Mutating an antibody against a Pyrobaculum aerophilum protease family protein

The target is a retroviral-like aspartic protease family protein from Pyrobaculum aerophilum, possibly one domain of it, and the binder is an antibody Fv. All structures here are computed, so every effect on binding is a prediction rather than a measurement.

Target: MIFVDYLVGHVFVKARFVGDRGDKIADALINTGATYTVIPRRLAEEIGAPRTGIYAEVKTAYGVVKLELTHVVLEIEGTRALEAVLVSDSLEIPLIGVRTLEGL

Starting antibody: VH: EVQLVESGGGLVQPGGSLRLSCAASGFDIIGYNIHWVRKAPGKGLEWVARILVLRNITRYADSVKGRFTISADTSKNTAYLQMNSLRAEDTAVYYCSRSEFILYPGLGYWGQGTLVTVSS VL: DIQMTQSPSSLSASVGDRVTITCRASQDINFSLAWYQEKPGKAPKLLIYSADYLASGVPSRFSGSRSGTDFTLTISSLQPEDFATYYCQQHGGYSYTFGQGTKVEIK

Predicted starting complex, target first:
């Protein structure tokens, strides 16, 4: 079980998300209460992030959701890394998790 | 404790306008999605609109798009539904509800509802 | 928009019966489905979220399941307080559409 313990933060960063078919730059919310980066389903589809069929159960303060694992290349301020990310059907803006921040 | 209180319902003529309010307490609306859901007499639940308050990102059902506007005032901890060009089929009890903005979109918290009647 | 086809529209059952209600999504919504109970004069109550997770304070006789785009709410042993109207709602698309509802009535 993956845990998301987020605090409402208002710190945004421009991030470039690169998948198999393209890329997109989006304002992403820094979320130091989450281990993994989470991206909206629509963003994953636009860039061609792979459909893996592998779902993780993610516990939040308000319940449990099931999110698909995938990977993207993530670029923030000129620094790039290949990241495992979670995909949310309900999310409107990307959330940058602490593991991603430490890897950059 | 989390509470949502709707107000502003009433009788209005077709083509008229009405503004509903959803006053929130026990939480800060900036961290959540606020929804409007309606139930017309003899009919089922219909999702109407949603706002992600933090970034003012809105969504609307096709049945209300172009006529209704959802908004929020974080200083008053209140969401609004501005309803214009009202039609008889908009007659319903209107509920506001809250969902998580990230990971839990279930509607776990609901107000008591406010009745809107659109008739001649 | 994703359409939710809920069946049956109504059913009659006795206390102790096993009740099954289904929703079919017009396209894949993964696990983005919730179930609600509505009683006259009251706001809806969340029963099941993420297709099969029980909401806090909801009795264990309620359960949800998913098979592809087909979703099921089951009440294992119907109680007097369970006579109500039940709705599914999807949140996998742009709009968050409800099924048309299932009224569960006393036989």
């Amino acid at each position: 079980m993956i845990f998301v313990d987020y605090l409402v933060g208002h710190v945004f960063v421009k991030a470039r998300f690169v998948g198999d078919r393209g890329d997109k730059i989006a304002d992403a919310l820094i979320n130091t209460g989450a281990t993994y980066t989470v991206i909206p389903r629509r963003l994953a589809e636009e860039i061609g992030a792979p459909r893996t069929g592998i779902y993780a159960e993610v516990k939040t303060a308000y319940g449990v959701v099931k999110l698909e694992l995938t990977h993207v290349v993530l670029e923030i301020e000129g620094t790039r890394a290949l990241e495992a990310v979670l995909v949310s059907d309900s999310l409107e803006i990307p959330l940058i998790g602490v593991r991603t921040l430490e890897g950059l | 404790e989390v509470q949502l209180v709707e107000s502003g319902g009433g009788l209005v003529q077709p083509g008229g306008s009405l503004r509903l309010s959803c006053a929130a307490s026990g939480f800060d609306i900036i961290g959540y999605n606020i929804h409007w859901v309606r139930k017309a007499p003899g009919k089922g639940l219909e999702w109407v609109a949603r706002i992600l308050v933090l970034r003012n990102i809105t969504r609307y059902a096709d049945s209300v798009k172009g006529r209704f506007t959802i908004s929020a005032d974080t200083s008053k901890n209140t969401a609004y539904l501005q309803m214009n060009s009202l039609r008889a089929e908009d007659t319903a009890v209107y509920y506001c509800s809250r969902s998580e903005f990230i990971l839990y979109p279930g509607l776990g918290y609901w107000g008591q509802g406010t009745l809107v009647t659109v008739s001649s | 928009d994703i359409q939710m086809t809920q069946s049956p529209s109504s059913l009659s059952a006795s206390v102790g019966d096993r009740v099954t209600i289904t929703c079919r999504a017009s396209q894949d919504i993964n696990f983005s489905l919730a179930w609600y109970q509505e009683k006259p004069g009251k706001a809806p109550k969340l029963l099941i979220y993420s297709a099969d997770y029980l909401a806090s304070g909801v009795p264990s006789r309620f359960s949800g399941s998913r098979s592809g785009t087909d979703f099921t709410l089951t009440i294992s042993s119907l109680q007097p307080e369970d006579f109500a109207t039940y709705y599914c709602q999807q949140h996998g698309g742009y709009s968050y559409t409800f099924g048309q509802g299932t009224k569960v009535e006393i036989k």

Antibody residues are labelled heavy or light and numbered sequentially along each chain; all others are the target's. Initially, heavy CDR-H3 lies against a hydrophobic surface that includes target Leu29, Val65, Leu91 and Leu95. CDR-H2 covers target His10 and Phe12 and pairs arginines with Glu92 and Asp27. The light chain meets the strand carrying target Val64 and Lys66 and the loop carrying Asp89. Each mutant is compared with the parent sequence, the best design so far.

Problem. Heavy Phe101 touches target Tyr6 and Leu29; heavy Ile102 touches Tyr6, Leu91 and Leu95; heavy Tyr104 grazes Val65. Would Phe101 to Glu, Ile102 to Leu and Tyr104 to Phe be a step backward?

Solution. No, the prediction is more like standing still, and the parent sequence stays. The glutamate hydrogen-bonds to target Thr60 and the phenylalanine settles against Val65, but the leucine keeps only Tyr6. Gains and losses may cancel.

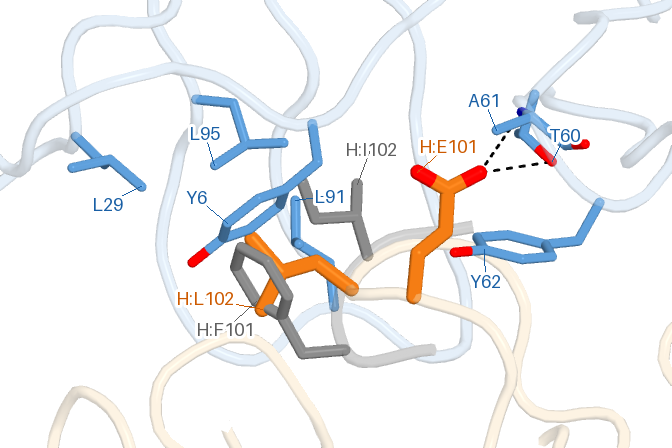
Heavy Ile102 to Leu and Phe101 to Glu near target Tyr6, Leu29 and Thr60, with old side chains gray, new ones orange and target residues blue. The close-ups each come from a single predicted structure, whose polar contacts are dashed; the text counts only contacts that most of the models share.

Problem. Heavy Tyr32 contacts and hydrogen-bonds to target Tyr62. Can I order Tyr32 to Phe, with heavy Ile102 to Leu and Tyr104 to Phe again, without worrying about losing binding?

Solution. Yes, predicted binding improves, and this becomes the parent sequence. Both new phenylalanines rest against target Tyr62, and the leucine touches Leu95. Ring packing around Tyr62 may outweigh the lost hydrogen bond, though no mutation is tested alone.

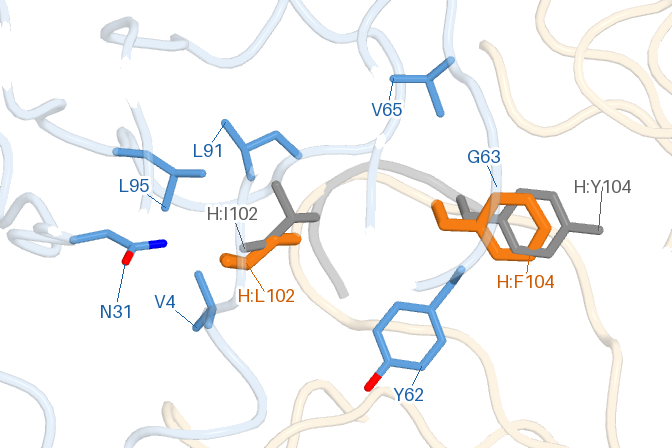
Heavy Ile102 to Leu and Tyr104 to Phe near target Tyr62, Gly63 and Leu95.

Problem. Consider heavy Gly31 to Ser, light Asp28 to Tyr and light Tyr49 to Lys. The glycine has no steady contact, the aspartate skims target Arg51, and the tyrosine covers Gly63 and Val64, hydrogen-bonding to the latter's backbone. Do these raise, lower or preserve binding?

Solution. They lower predicted binding sharply, leaving no reliable pose. One plausible cause is that lysine cannot lie flat against the strand as a ring can.

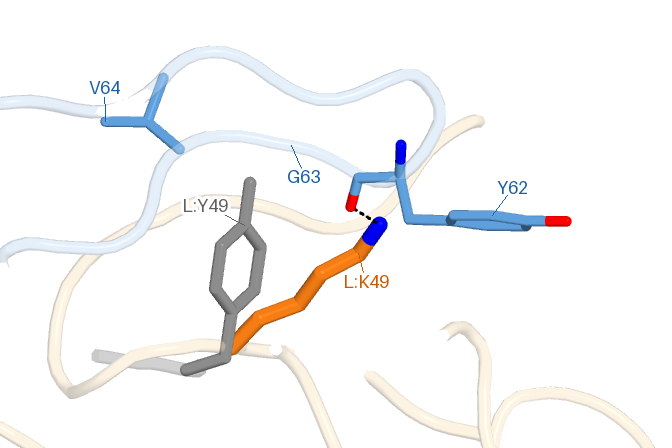
Light Tyr49 to Lys near target Gly63 and Val64.

Problem. Heavy Leu103 touches target Val38, Thr60, Leu67, Leu91 and Leu95; heavy Phe104 touches Tyr62 and Gly63; light Tyr94 brushes Arg42. Could Leu103 to Ile, Phe104 to Val and Tyr94 to Trp give a tighter hold?

Solution. No, the modelled hold is looser. The tryptophan meets target Arg42 and the valine's backbone bonds to Ser90, but the valine leaves Tyr62, and the isoleucine trades Val38, Leu91 and Leu95 for Val65. Branching nearer the backbone may suit this hydrophobic site poorly.

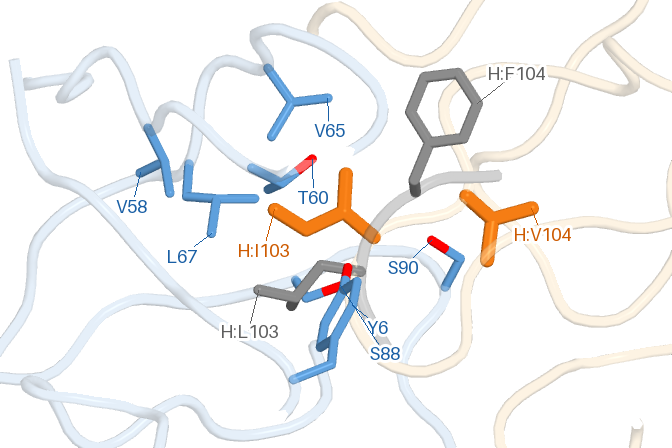
Heavy Leu103 to Ile and Phe104 to Val near target Thr60, Val65 and Ser90.

Problem. Heavy Leu102 touches target Leu95, heavy Phe104 lies against Tyr62 and Gly63, and heavy Pro105 skims Val65 and Ser90. Would Leu102 to Ser, Phe104 to Tyr and Pro105 to Asp be a step backward?

Solution. Yes, predicted binding worsens. The aspartate hydrogen-bonds to target Ser90 and the tyrosine keeps Tyr62, but the serine touches only Leu91, and heavy Phe101 loses Leu29. Added polarity probably suits this greasy surface badly.

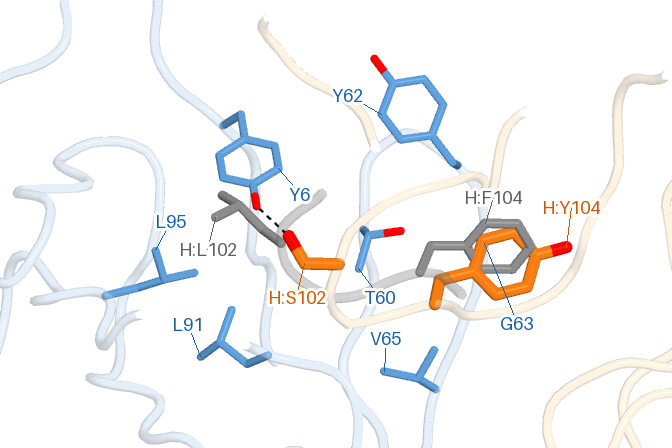
Heavy Leu102 to Ser and Phe104 to Tyr near target Tyr62, Leu91 and Leu95.

Problem. Heavy Arg50 and Arg59 form salt bridges with target Glu92, the latter also lying near the like-charged Arg42. Light Tyr49 covers Gly63 and Val64. Can I safely order Arg50 to Asn, Arg59 to Ile and Tyr49 to Arg?

Solution. No, predicted binding drops steeply, and the antibody cannot be placed with confidence. Removing both positive partners of Glu92 and the light-chain ring together leaves the blame uncertain.

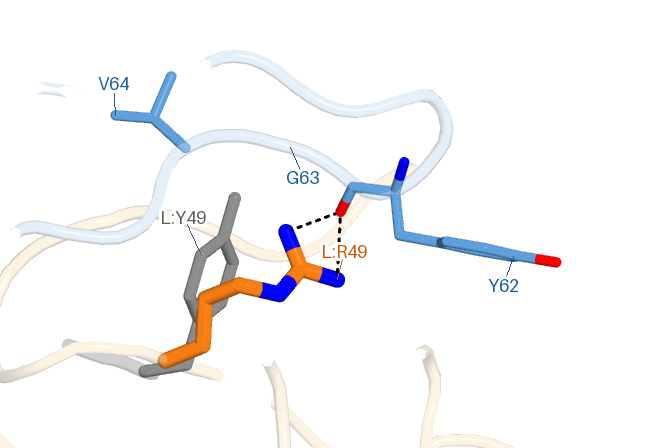
Light Tyr49 to Arg near target Gly63 and Val64.

Problem. Consider heavy Leu54 to Phe, Phe101 to Glu and Gly108 to Asp. The leucine touches target His10 and Phe12, the phenylalanine touches Leu29, and the glycine has no steady partner. Does binding rise, fall or hold?

Solution. It is predicted to rise, giving a new parent sequence. Heavy Phe54 adds target Ile93, the glutamate hydrogen-bonds to His10, and the aspartate just reaches Tyr62. Heavy Leu102 takes over Leu29, though heavy Arg55 loses its salt bridge to Asp27. Fuller packing and the new hydrogen bond may both contribute.

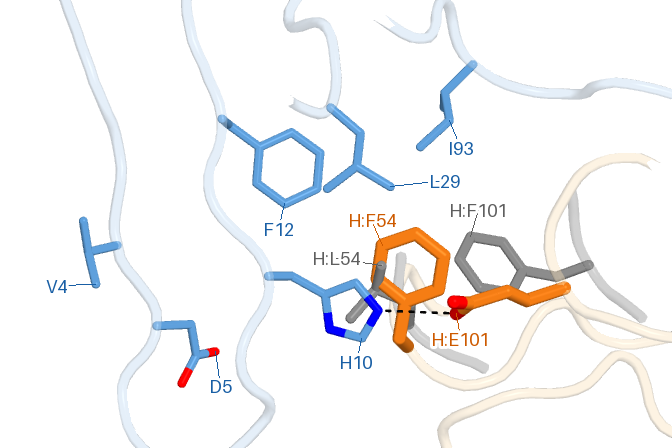
Heavy Leu54 to Phe and Phe101 to Glu near target His10, Phe12 and Ile93.

Problem. Heavy Leu103 now touches target Thr60, Leu91 and Leu95, with a backbone hydrogen bond to Ser90. Heavy Phe104 covers Tyr62 and Gly63, and light Ser32 hydrogen-bonds to Asp89. Could Leu103 to Val, Phe104 to Asn and Ser32 to His tighten the hold?

Solution. No, the computed hold is far looser, with no dependable pose. The heavy chain gives up hydrophobic surface, and histidine may be too bulky beside Asp89.

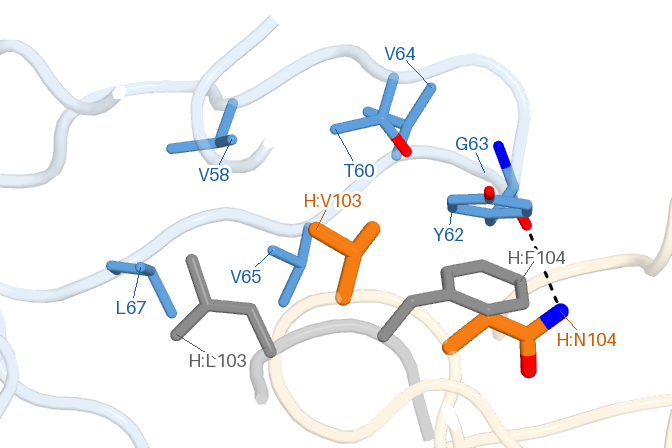
Heavy Leu103 to Val and Phe104 to Asn near target Thr60, Tyr62 and Val65.

Problem. Heavy Leu102 touches target Leu29, Leu91 and Leu95. Light Ser32 bonds to Asp89, while light Tyr94 leans on Arg42 and hydrogen-bonds to the Leu91 backbone. Would Leu102 to Met, Ser32 to Gly and Tyr94 to Gly be a step backward?

Solution. Yes, a large one in the prediction. The methionine keeps the leucine's partners and adds target Ile93, so suspicion falls on the glycines, which forfeit both hydrogen bonds and may loosen their loops.

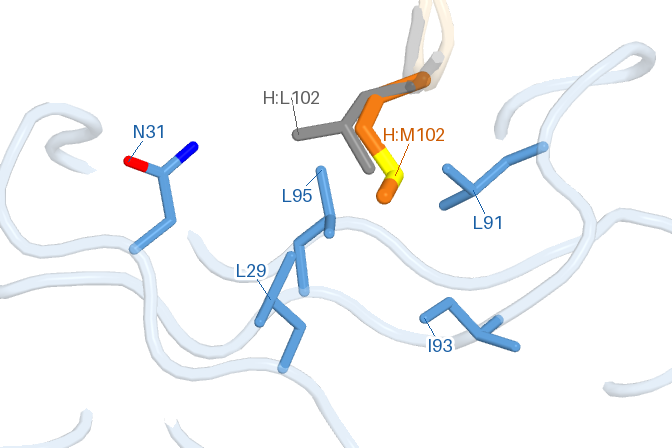
Heavy Leu102 to Met near target Leu29, Leu91, Ile93 and Leu95.

Problem. Heavy Phe54 touches target His10, Phe12 and Ile93, heavy Arg59 pairs with Glu92, and light Ser32 bonds to Asp89. Can I order Phe54 to Tyr, Arg59 to Glu and Ser32 to Arg without losing binding?

Solution. No, binding is expected to fall greatly, and no trustworthy pose emerges. The glutamate would likely repel target Glu92, and arginine, though opposite in charge to Asp89, may not fit the serine's space.

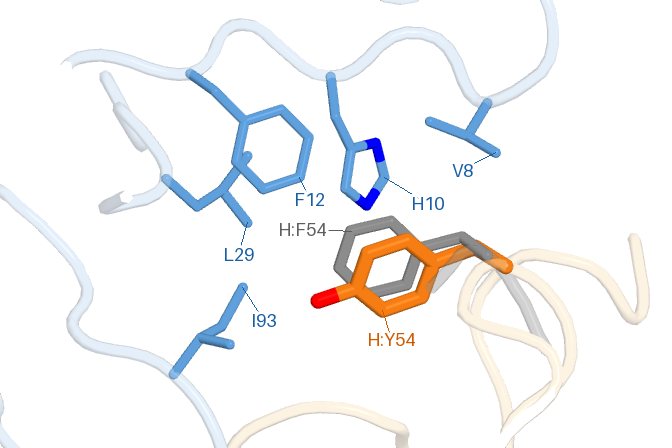
Heavy Phe54 to Tyr near target His10, Phe12 and Ile93.

Problem. Consider heavy Phe32 to Ile, heavy Phe54 to Tyr and light Ile29 to Val. The first ring touches target Tyr62, the second His10, Phe12 and Ile93, and the isoleucine grazes Asp89. Do these raise, lower or preserve binding?

Solution. They lower predicted binding. Heavy Ile32 loses target Tyr62, heavy Tyr54 loses Ile93, and the valine's contact stays marginal. Light Tyr94 also leaves Arg42. Reduced aromatic packing is the likely cost.

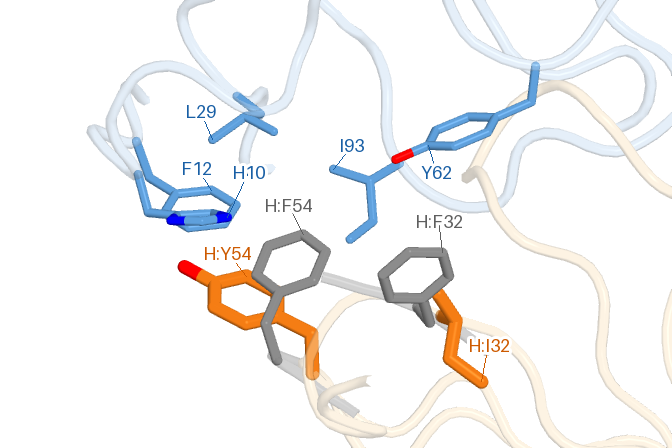
Heavy Phe54 to Tyr and Phe32 to Ile near target Phe12, Tyr62 and Ile93.

Problem. Heavy Ile57 and Arg59 meet target Glu92. Light Tyr53 hydrogen-bonds to Glu57 and lies across it, Val64 and Lys66. Could Ile57 to Phe, Arg59 to Gly and Tyr53 to His give a tighter hold?

Solution. No, the predicted hold loosens. The phenylalanine adds target Ile93, but the glycine has no steady contact and the histidine keeps only Val64. The extra packing apparently cannot repay a salt bridge and a hydrogen bond.

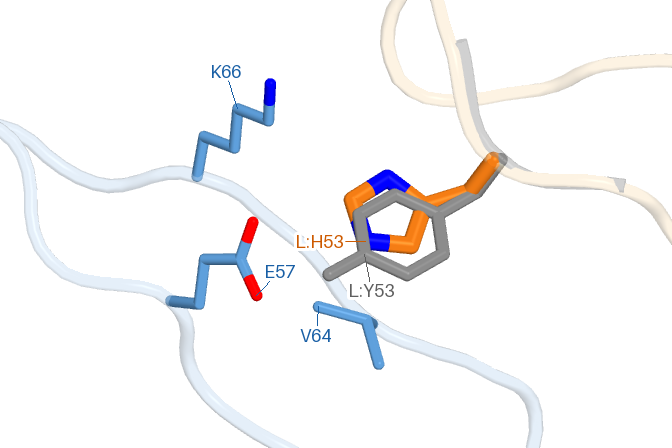
Light Tyr53 to His near target Glu57, Val64 and Lys66.

Problem. Heavy Leu52 touches target Glu92; heavy Phe54 and Arg55 share Phe12 and Ile93, with the ring also on His10. Would Leu52 to Ile, Phe54 to Trp and Arg55 to Leu be a step backward?

Solution. Yes, modelled binding worsens. The isoleucine keeps target Glu92, the tryptophan swaps Ile93 for Leu29, and the leucine loses Phe12. Heavy Glu101 loses His10 and heavy Leu102 loses Leu29, suggesting that the larger ring crowds CDR-H3.

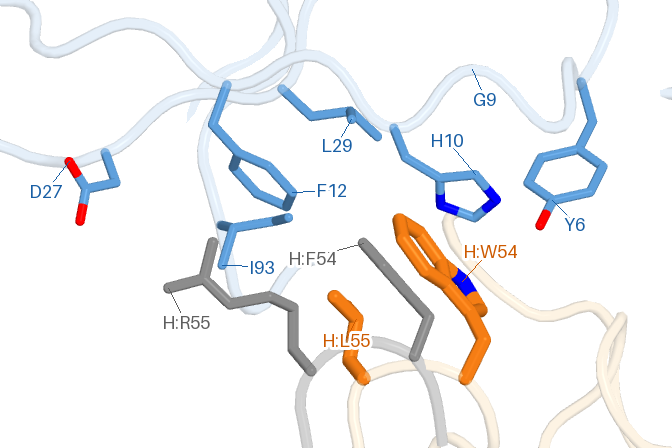
Heavy Phe54 to Trp and Arg55 to Leu near target His10, Phe12 and Leu29.

Problem. Heavy Leu103 touches target Thr60, Leu91 and Leu95, light Asp52 forms a salt bridge with Lys66, and light Tyr94 engages Arg42 and Leu91. Can I order Leu103 to Val, Asp52 to Ser and Tyr94 to Pro without worry?

Solution. No, predicted binding drops heavily. The valine shifts to target Val4 and Val65, the serine loses Lys66, and the proline only brushes Arg42. The damage probably spreads across all these sites.

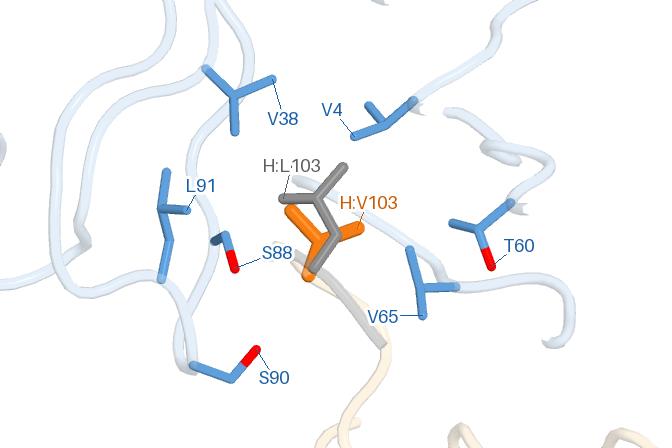
Heavy Leu103 to Val near target Val4, Val65 and Leu91.

Problem. Consider heavy Leu103 to Phe, light Phe31 to Trp and light Asp52 to Ser. The leucine touches target Thr60, Leu91 and Leu95, the phenylalanine touches Tyr55 and Lys66, and the aspartate pairs with Lys66. Does binding rise, fall or hold?

Solution. It is predicted to fall a long way. Heavy Phe103 reaches widely, including target Val38, Val65 and Leu67, and the tryptophan keeps the old ring's partners. Yet the Lys66 salt bridge and the Ser90 backbone bond vanish, which may matter more than added bulk.

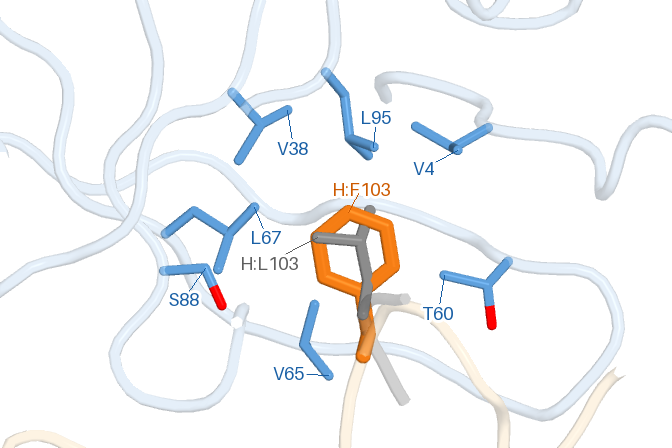
Heavy Leu103 to Phe near target Val38, Val65 and Leu67.

Problem. Heavy Leu102 and Leu103 share target Leu91 and Leu95, also touching Leu29 and Thr60 respectively, while heavy Phe104 covers Tyr62 and Gly63. Could Leu102 to Ile, Leu103 to Ile and Phe104 to Tyr tighten the hold?

Solution. No, the computed hold is much looser. The tyrosine's contacts are unchanged, but heavy Ile102 swaps target Leu29 for Tyr6, heavy Ile103 keeps only Thr60, and heavy Glu101 loses His10. Side-chain shape seems to matter even at equal size.

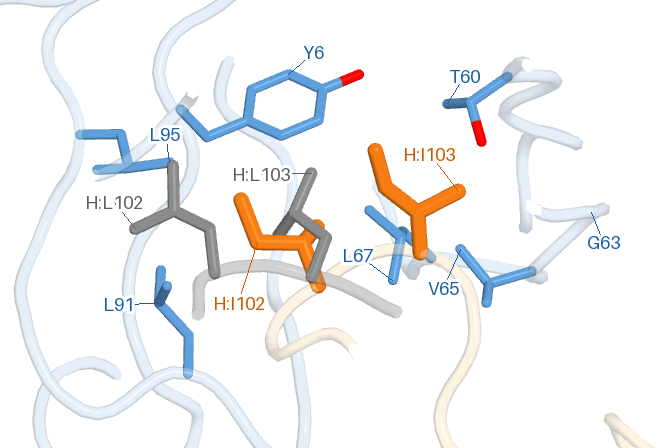
Heavy Leu103 to Ile and Leu102 to Ile near target Thr60, Leu91 and Leu95.

The best design carries heavy Tyr32 to Phe, Leu54 to Phe, Phe101 to Glu, Ile102 to Leu, Tyr104 to Phe and Gly108 to Asp, with the light chain unchanged. It is predicted to bind far better than the start, through a confidently modelled interface.

Best design: VH: EVQLVESGGGLVQPGGSLRLSCAASGFDIIGFNIHWVRKAPGKGLEWVARILVFRNITRYADSVKGRFTISADTSKNTAYLQMNSLRAEDTAVYYCSRSEELLFPGLDYWGQGTLVTVSS VL: DIQMTQSPSSLSASVGDRVTITCRASQDINFSLAWYQEKPGKAPKLLIYSADYLASGVPSRFSGSRSGTDFTLTISSLQPEDFATYYCQQHGGYSYTFGQGTKVEIK

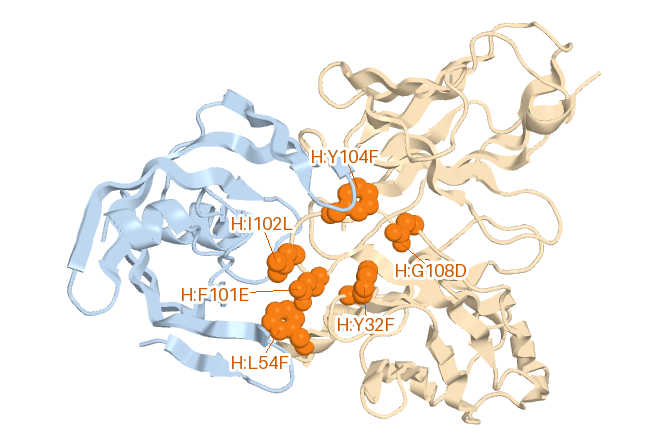
The final complex, with the target pale blue, the binder pale orange and side chains that differ from the start as orange spheres.

The predictions favor leucines at heavy 102 and 103 against target Leu91 and Leu95, phenylalanines at heavy 32 and 104 around Tyr62, and phenylalanine at heavy 54 against His10, Phe12 and Ile93, with heavy Glu101 bonding to His10. Around this core, they favor keeping heavy Arg50 and Arg59 for target Glu92, light Asp52 for Lys66, a small hydroxyl at light 32 for Asp89, and tyrosines at light 49, 53 and 94 for Val64, Glu57 and Arg42.

Because mutations come in groups, the warnings are inferences. The predictions argue against isoleucine, valine or phenylalanine at heavy 103, larger rings at heavy 54, positive charges at light 49, glycine or bulky residues at light 32, and giving up the salt bridges to target Glu92 or Lys66 for extra packing.